A lysine at the very end of the target chain offered a positive side chain and an exposed backbone to an approaching binder. The target was a peptidylprolyl isomerase from a Pseudobdellovibrionaceae bacterium, and the binder was an antibody Fv. All structures and binding outcomes here were predicted by computation, with no measured affinities behind them.

Target sequence: MNQPFKVFHILVKHEYEAQDVIKKIHEGMSFTQAAIKFSTCSSARDGGALGSYKPGRFVETFDEAVTVMPMDTISPPIRTQFGFHIILKK

Starting design: VH: EVQLVESGGGLVQPKGSLKLSCAASGFTFSRYAMNWVRQAPGKGLEWVARIQNKPFNYVTYYADSVKDRFTISRDDSQSMLYLQMNNLKTEDTAMYYCVRSGRNYWGQGTSVTVSS VL: DIQMTQSPASLSASVGETVTITCRASGNIFGDLAWFQQKQGKSPQLLVYNADLLADGVPSRFSGSGSGTQYSLKINSLQPEDFGSYYCQHSADYPYTFGGGTKLEIK

Folding the sequences together gives this model.
């Protein structure tokens, strides 16, 4: 069964920054607060929202991560040409 | 088939304690955050507590109305969710539901009545 | 804390009508809004998540919409099984508060 979902992310420049953000989320910061505070993407002001998932909308490495991860969880840092992403699938 | 079965409700006096359980089956329990939601008789829904899974370091969250009195916990090896309720008040009288994050599956609930 | 103001508190309608229930958040919830239906004596059931995505098995006559602080649930062509209580809930930040509910009754 193919359940639709929306994609959220936090983009940072360096892997260590992504690890620091993951640590803050593990300590109780909400994903949307972390996106607003730390993400360098313009989606930061929207809590990291990237909209509904559609095949081909994202670069390959991001797309592979988002399609295999479970709902309501965050990814490890995912490297793309834009930097490091922490992805949330909802 | 996803199933959530609550148990442990009953009649208890004010300032007493009660421990609720929720047995989960039909899914990989350890992949999901879990919640307790309650509904007082004839009233609306109230979120009570949430516990994250291992990747989120099992962080817990509570509504102000239950903070420092209730403790949410989980046992991933047995696929069990718990709610330890201490210093109970009449305002805690409600049906208590076990709720999975993501697809938001609900159990049938277990009834707690706090009365002298 | 973000509070959810749900309106109306009760609503009477006939089979075949279209109804709309609204929730207003006291702060931006970024589309992190779910709608639930609860029939008398039953557990709540998820209808809509992320503001506008239908849960599995929910008829297409249900639709959610909204952004920011304003959200709506629309039920087209009301059916007898749609009568009951409806609740919104945000999950943007803790605590994950519910709206006060809407009781939908047959006219």
């Amino acid at each position: 069964m193919n359940q639709p979902f929306k994609v959220f992310h936090i983009l940072v420049k360096h892997e260590y920054e992504a690890q620091d953000v993951i640590k803050k989320i593990h300590e109780g910061m909400s994903f949307t607060q972390a996106a607003i505070k730390f993400s360098t993407c313009s989606s930061a002001r929207d809590g990291g929202a990237l909209g509904s998932y559609k095949p081909g909308r994202f670069v390959e490495t991001f797309d592979e991560a988002v399609t295999v991860m479970p709902m309501d969880t965050i990814s490890p840092p995912i490297r793309t040409q834009f930097g490091f992403h922490i992805i949330l699938k909802k | 088939e996803v199933q959530l079965v609550e148990s442990g409700g009953g009649l208890v006096q004010p300032k007493g304690s009660l421990k609720l359980s929720c047995a989960a089956s039909g899914f990989t329990f350890s992949r999901y955050a879990m919640n307790w939601v309650r509904q007082a008789p004839g009233k609306g829904l109230e979120w009570v507590a949430r516990i994250q899974n291992k990747p989120f370091n099992y962080v817990t969250y509570y509504a102000d109305s239950v903070k420092d009195r209730f403790t949410i916990s989980r046992d991933d090896s047995q696929s069990m969710l718990y709610l330890q309720m201490n210093n109970l008040k009449t305002e805690d009288t409600a049906m208590y539901y076990c709720v999975r994050s993501g697809r938001n599956y609900w159990g049938q609930g277990t009834s707690v009545t706090v009365s002298s | 804390d973000i509070q959810m103001t749900q309106s109306p508190a009760s609503l009477s309608a006939s089979v075949g009508e279209t109804v709309t229930i609204t929730c207003r958040a006291s702060g931006n919830i970024f589309g992190d809004l779910a709608w639930f239906q609860q029939k008398q004596g039953k557990s709540p059931q998820l209808l809509v998540y992320n503001a506008d995505l239908l849960a599995d098995g929910v008829p297409s006559r249900f639709s959610g919409s909204g952004s920011g602080t304003q959200y709506s649930l629309k039920i087209n062509s009301l059916q007898p099984e749609d009568f009951g209580s409806y609740y919104c809930q945000h999950s943007a930040d803790y605590p994950y508060t519910f709206g006060g509910g809407t009781k939908l009754e047959i006219k």

Binder residues are marked HC (heavy chain) or LC (light chain) and numbered sequentially along each chain; unmarked residues belong to the target. Each mutant was made from, and compared with, the best design so far, called the working design.

The first mutant changed HC Tyr32 to Asp in CDR-H1, and the predicted result was a gain in binding. Neither side chain held a steady contact with the target, so the contacts did not explain the gain. This mutant became the working design.

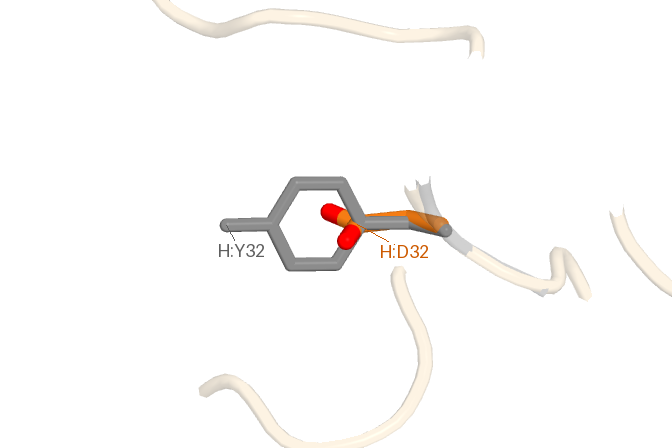
HC Tyr32 to Asp, with the old side chain gray and the new one orange; target residues, blue in the close-ups, are too distant to appear here. Throughout, dashed lines are the polar contacts of just the one model drawn; the description keeps to bonds found in a majority of the models.

Changing LC Ala92 to Ser in CDR-L3 made no appreciable difference to predicted binding. The alanine's backbone had hydrogen-bonded to Ser30 and Thr32, whereas the serine only grazed them. Those bonds were apparently dispensable, and the working design was unchanged.

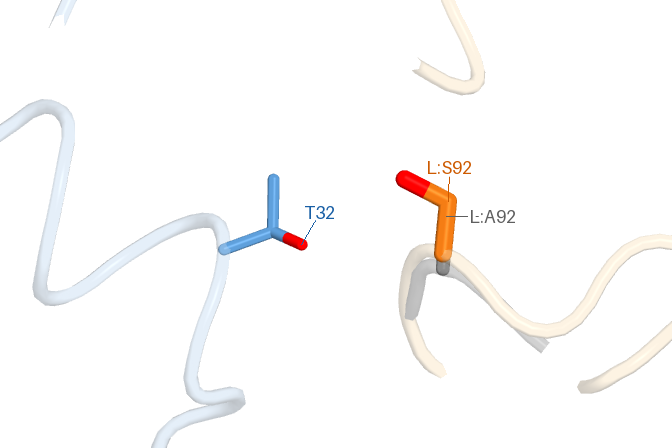
LC Ala92 to Ser, beside target Thr32.

The joint effect of HC Val59 to Ile in CDR-H2 and LC Leu53 to Lys in CDR-L2 was predicted to be strongly unfavorable. The valine had rested against His26 and Glu27, and the leucine against Pro4, Phe5 and Lys6. The mutant could not be placed reliably on the target. A new positive charge beside Lys6 was a plausible cause, but this pair alone could not assign the blame. It was discarded.

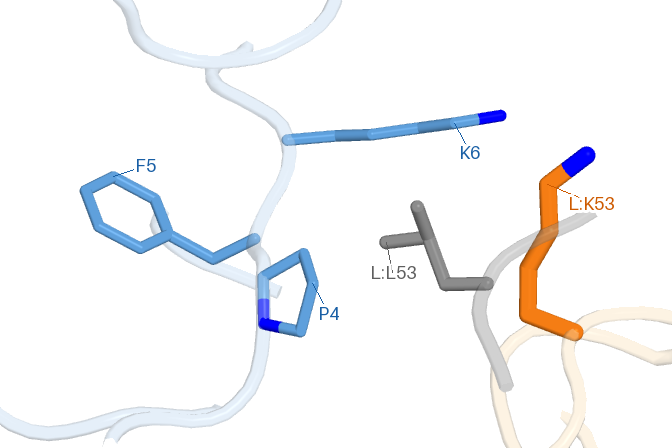
LC Leu53 to Lys, with target Pro4, Phe5 and Lys6.

Replacing LC Asn50 with Trp in CDR-L2 sharply reduced predicted binding. The asparagine had lain against Lys6, bonding to it through its own backbone, and had also hydrogen-bonded to the backbone of Lys90. With tryptophan, no trustworthy arrangement of the complex emerged. The indole ring was probably too bulky for this polar spot, and the asparagine stayed.

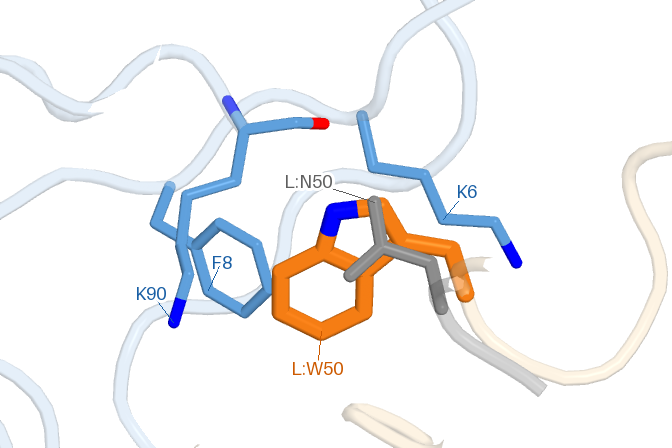
LC Asn50 to Trp, with target Lys6, Phe8 and Lys90.

Made alone, HC Val59 to Ile would probably leave binding untouched. The isoleucine kept the contact with Glu27 but lost that with His26, and it was not adopted. Its tolerance here pointed to LC Lys53 as the likelier cause of the double mutant's large loss.

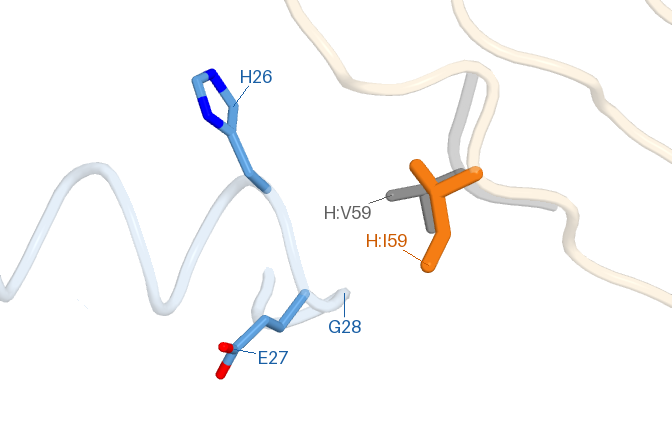
HC Val59 to Ile, with target His26, Glu27 and Gly28.

When HC Phe56 was changed to Asn in CDR-H2, the prediction was a large gain over the working design. The phenyl ring had lain across Ile25, His26, Thr73 and Ile74. The smaller amide still touched His26, and it hydrogen-bonded both to that residue and to the backbone of Ile74.

The surrounding heavy chain also settled differently. HC Arg31, HC Arg50 and HC Tyr61 gained hydrogen bonds to the backbones of Val68, Asp72 and Ile25, respectively. Meanwhile, the backbone bond from HC Pro55 to His26 disappeared, as did the packing of HC Val59 on Glu27 and HC Tyr61 on Gly28. Removing the ring may have let the loops reach the target's backbone groups. This mutant became the working design.

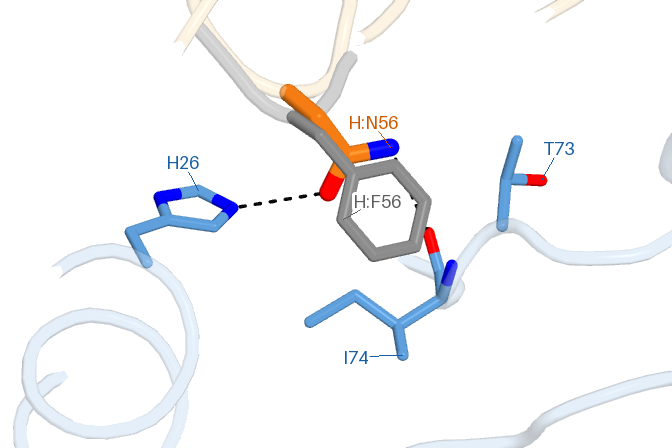
HC Phe56 to Asn, with the old binder laid onto the new pose beside target His26, Thr73 and Ile74.

Combining LC Asn50 to Gln with LC Ala92 to Ser had a favorable computed effect on binding. The glutamine retained the backbone bond to Lys6 and the packing against Lys6 and Lys90, though not the bond to the Lys90 backbone. LC residue 92 only brushed Ser30 and Thr32 before and after, while HC Ser101 gained a hydrogen bond to Asp72. The serine replacement had earlier been neutral, but glutamine was never tested alone, so the gain belonged to the pair. Both were carried forward.

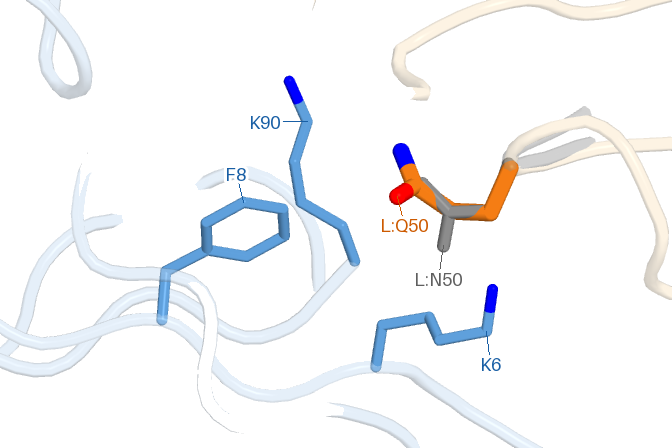
LC Asn50 to Gln, with target Lys6, Phe8 and Lys90.

Changing HC Asn53 to Gln in CDR-H2 was predicted to weaken binding. Its faint contacts shifted from Pro70 and Thr73 to Met71, Asp72 and Thr73. LC Ser92 gained a backbone bond to Thr32, but HC Gln52, HC Asn56 and HC Tyr61 lost their bonds to the backbones of Asp72, Ile74 and His26, respectively. The longer side chain seemed to unsettle its neighbors, and it was dropped.

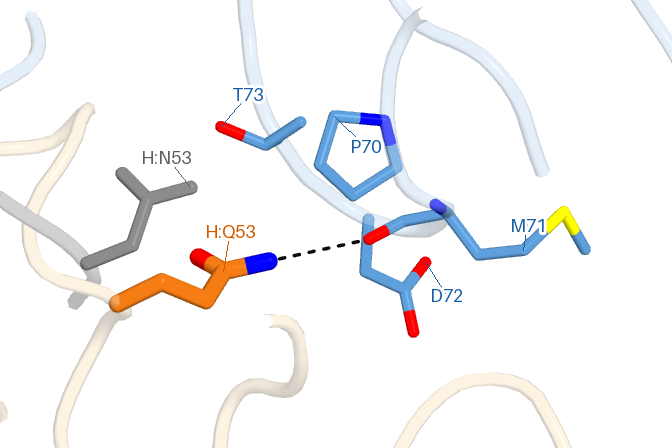
HC Asn53 to Gln, with target Pro70, Met71, Asp72 and Thr73.

Next came HC Gln52 to Glu in CDR-H2 together with LC Ser92 to Val, and modelled binding stayed essentially the same. The glutamate bonded to Thr73 instead of the Asp72 backbone, and the valine packed against Thr32, which serine had hardly reached. HC Asn56 also bonded to Thr73, and LC Gln50 met Phe8. These added contacts brought no net advantage, and neither replacement was kept.

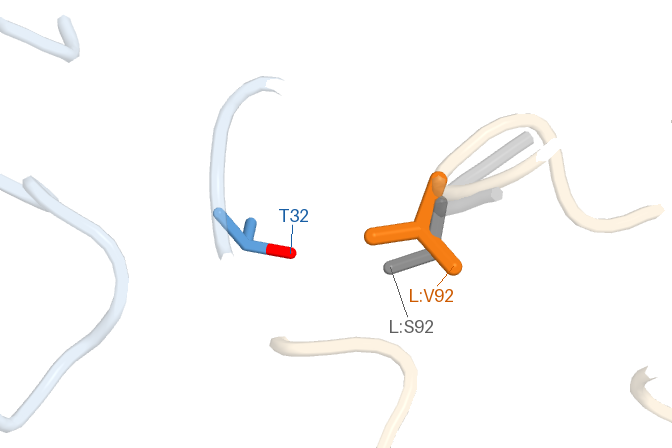
LC Ser92 to Val, beside target Thr32.

For HC Arg31 to Val in CDR-H1, the prediction was parity with the working design. Valine preserved the packing against Pro70 but could not supply arginine's hydrogen bond to the Val68 backbone. That bond presumably contributed little. The arginine remained.

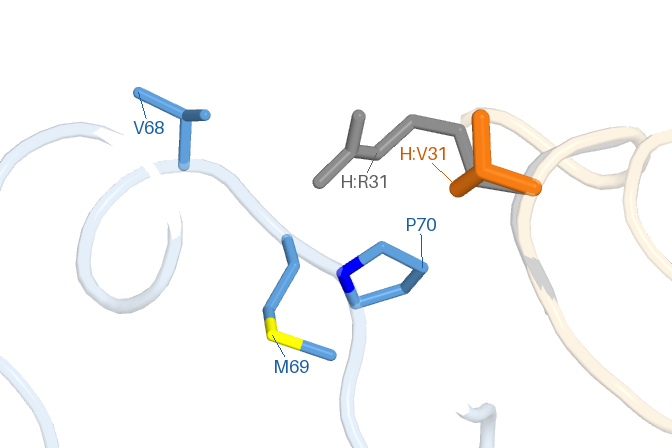
HC Arg31 to Val, with target Val68, Met69 and Pro70.

The expected consequence of LC Ser91 to Pro in CDR-L3 was a loss of binding. Serine had hydrogen-bonded to Lys90 through both backbone and side chain; proline did neither and merely skimmed Asp72. LC Ser92 picked up contacts with Asp72 and Lys90, but HC Ser101 lost its bond to Asp72, HC Tyr61 its packing on His26, and LC Leu53 its packing on Phe5. The rigid ring probably distorted the loop that held Lys90, and it was rejected.

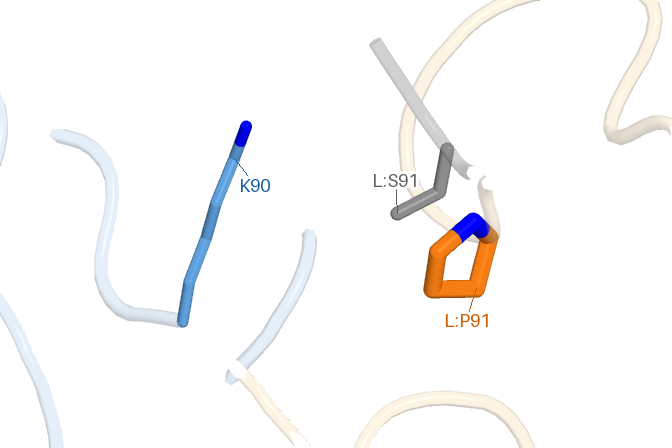
LC Ser91 to Pro, beside target Lys90.

Changing LC Leu53 to Ile had a negligible predicted effect. Isoleucine still covered Pro4 and Lys6, although the Phe5 contact and the bond from HC Ser101 to Asp72 lapsed. Either aliphatic shape appeared to serve, and leucine was retained.

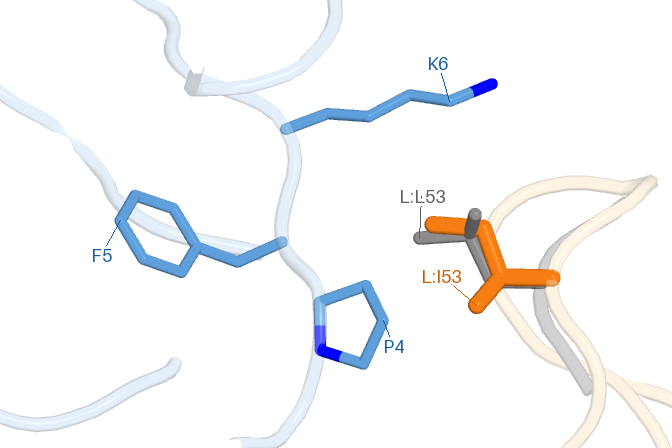
LC Leu53 to Ile, with target Pro4, Phe5 and Lys6.

Replacing LC Asp32 with Arg in CDR-L1 reduced computed binding. Aspartate had formed a salt bridge with Lys90. Arginine packed against Phe8 and Lys90 and hydrogen-bonded to Thr32 and the Gly47 backbone, while HC Ser101 gained packing on Asp72 and LC Asp93 a bond to Ser30. However, LC Ser91 lost its backbone bond to Lys90, and HC Tyr61 let go of His26. The new contacts apparently could not repay the exchange of opposite charges for like ones, so aspartate stayed.

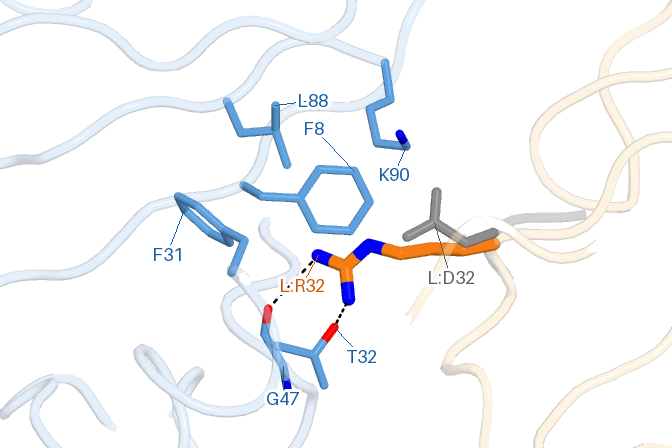
LC Asp32 to Arg, with target Phe8, Phe31, Thr32, Gly47, Leu88 and Lys90.

With LC Ser91 changed to Gln, binding was expected to be much as before. The side-chain bond to Lys90 disappeared, but the backbone bond survived. HC Arg50 gained a salt bridge with Asp72, and LC Asp93 a bond to Ser30. Set beside the proline result, this suggested that the backbone mattered more here than the hydroxyl. The working design kept its serine.

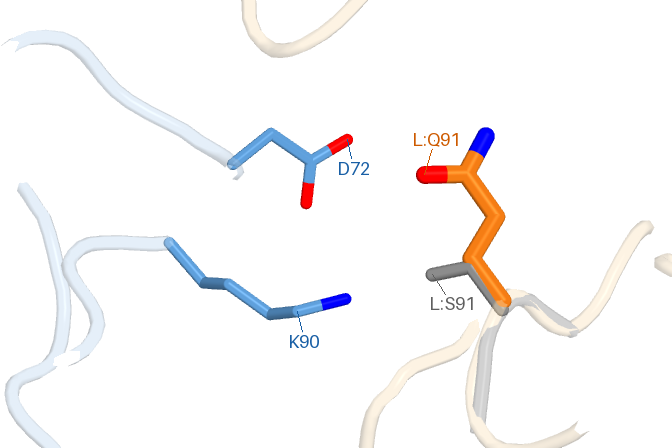
LC Ser91 to Gln, with target Asp72 and Lys90.

The mutant carrying HC Ala33 to Leu in CDR-H1 lost predicted binding relative to the working design. Alanine had sat just within reach of Asp72 and Thr73, whereas leucine pressed against Asp72. HC Asn57 gained a bond to His26, but HC Asn56 lost its packing there, and HC Arg50 and HC Tyr61 lost their bonds to the backbones of Asp72 and Ile25. Nonpolar bulk probably crowded this polar patch, and the replacement was set aside.

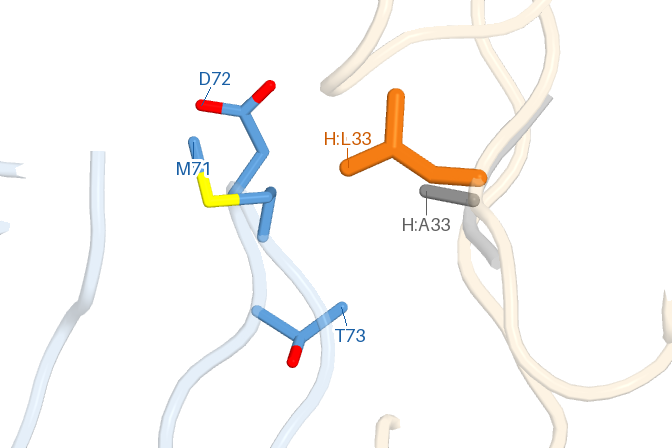
HC Ala33 to Leu, with target Met71, Asp72 and Thr73.

Changing HC Arg103 to Gln in CDR-H3 produced no meaningful difference in modelled binding. Both side chains hydrogen-bonded to Gln3, suggesting that the positive charge was unnecessary. The replacement was not adopted.

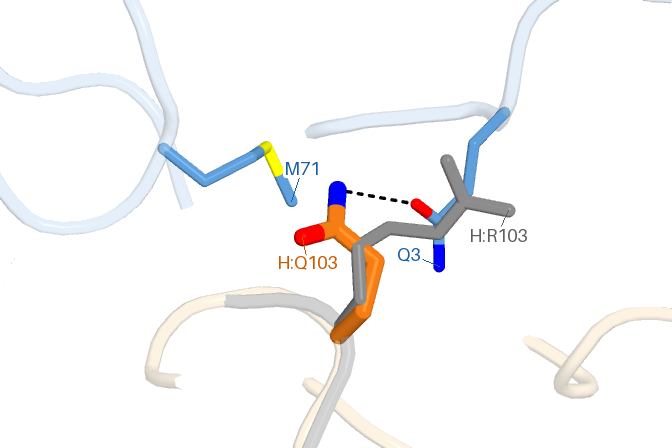
HC Arg103 to Gln, with target Gln3 and Met71.

The best design overall carried HC Tyr32 to Asp, HC Phe56 to Asn, LC Asn50 to Gln and LC Ala92 to Ser. Its interface was modelled with confidence, and it was predicted to bind far better than the starting design.

Final design: VH: EVQLVESGGGLVQPKGSLKLSCAASGFTFSRDAMNWVRQAPGKGLEWVARIQNKPNNYVTYYADSVKDRFTISRDDSQSMLYLQMNNLKTEDTAMYYCVRSGRNYWGQGTSVTVSS VL: DIQMTQSPASLSASVGETVTITCRASGNIFGDLAWFQQKQGKSPQLLVYQADLLADGVPSRFSGSGSGTQYSLKINSLQPEDFGSYYCQHSSDYPYTFGGGTKLEIK

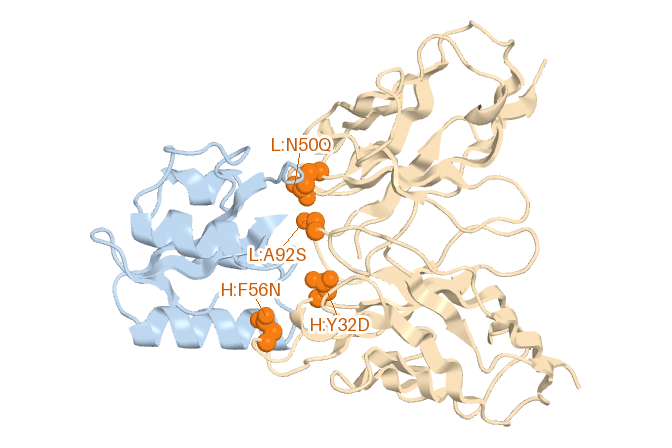
The whole final complex, with the target pale blue, the binder pale orange and the side chains that differ from the start as orange spheres.

On the light chain, the predictions favored complementing the target's Lys6 and Lys90. That meant an acid at LC 32, an amide at LC 50, an aliphatic side chain at LC 53 and a backbone at LC 91 able to bond to Lys90. The salt bridge from LC Asp52 to Lys6 and the packing of LC Phe30 against Thr32, Ile36, Asp46 and Gly47 also supported the modelled interface, though neither position was varied.

On the heavy chain, they favored a small amide at HC 56 and compact residues at HC 33 and HC 53, which left room for hydrogen bonds to His26 and to the backbone around Asp72 and Ile74. Aspartate was preferred to tyrosine at HC 32 for no visible reason, while HC 31, HC 59, HC 103 and LC 92 tolerated the alternatives tried. The features to avoid, by these predictions, were positive charge facing the two lysines, a large ring at LC 50 or HC 56, proline at LC 91 and added bulk beside Asp72 at HC 33 or HC 53.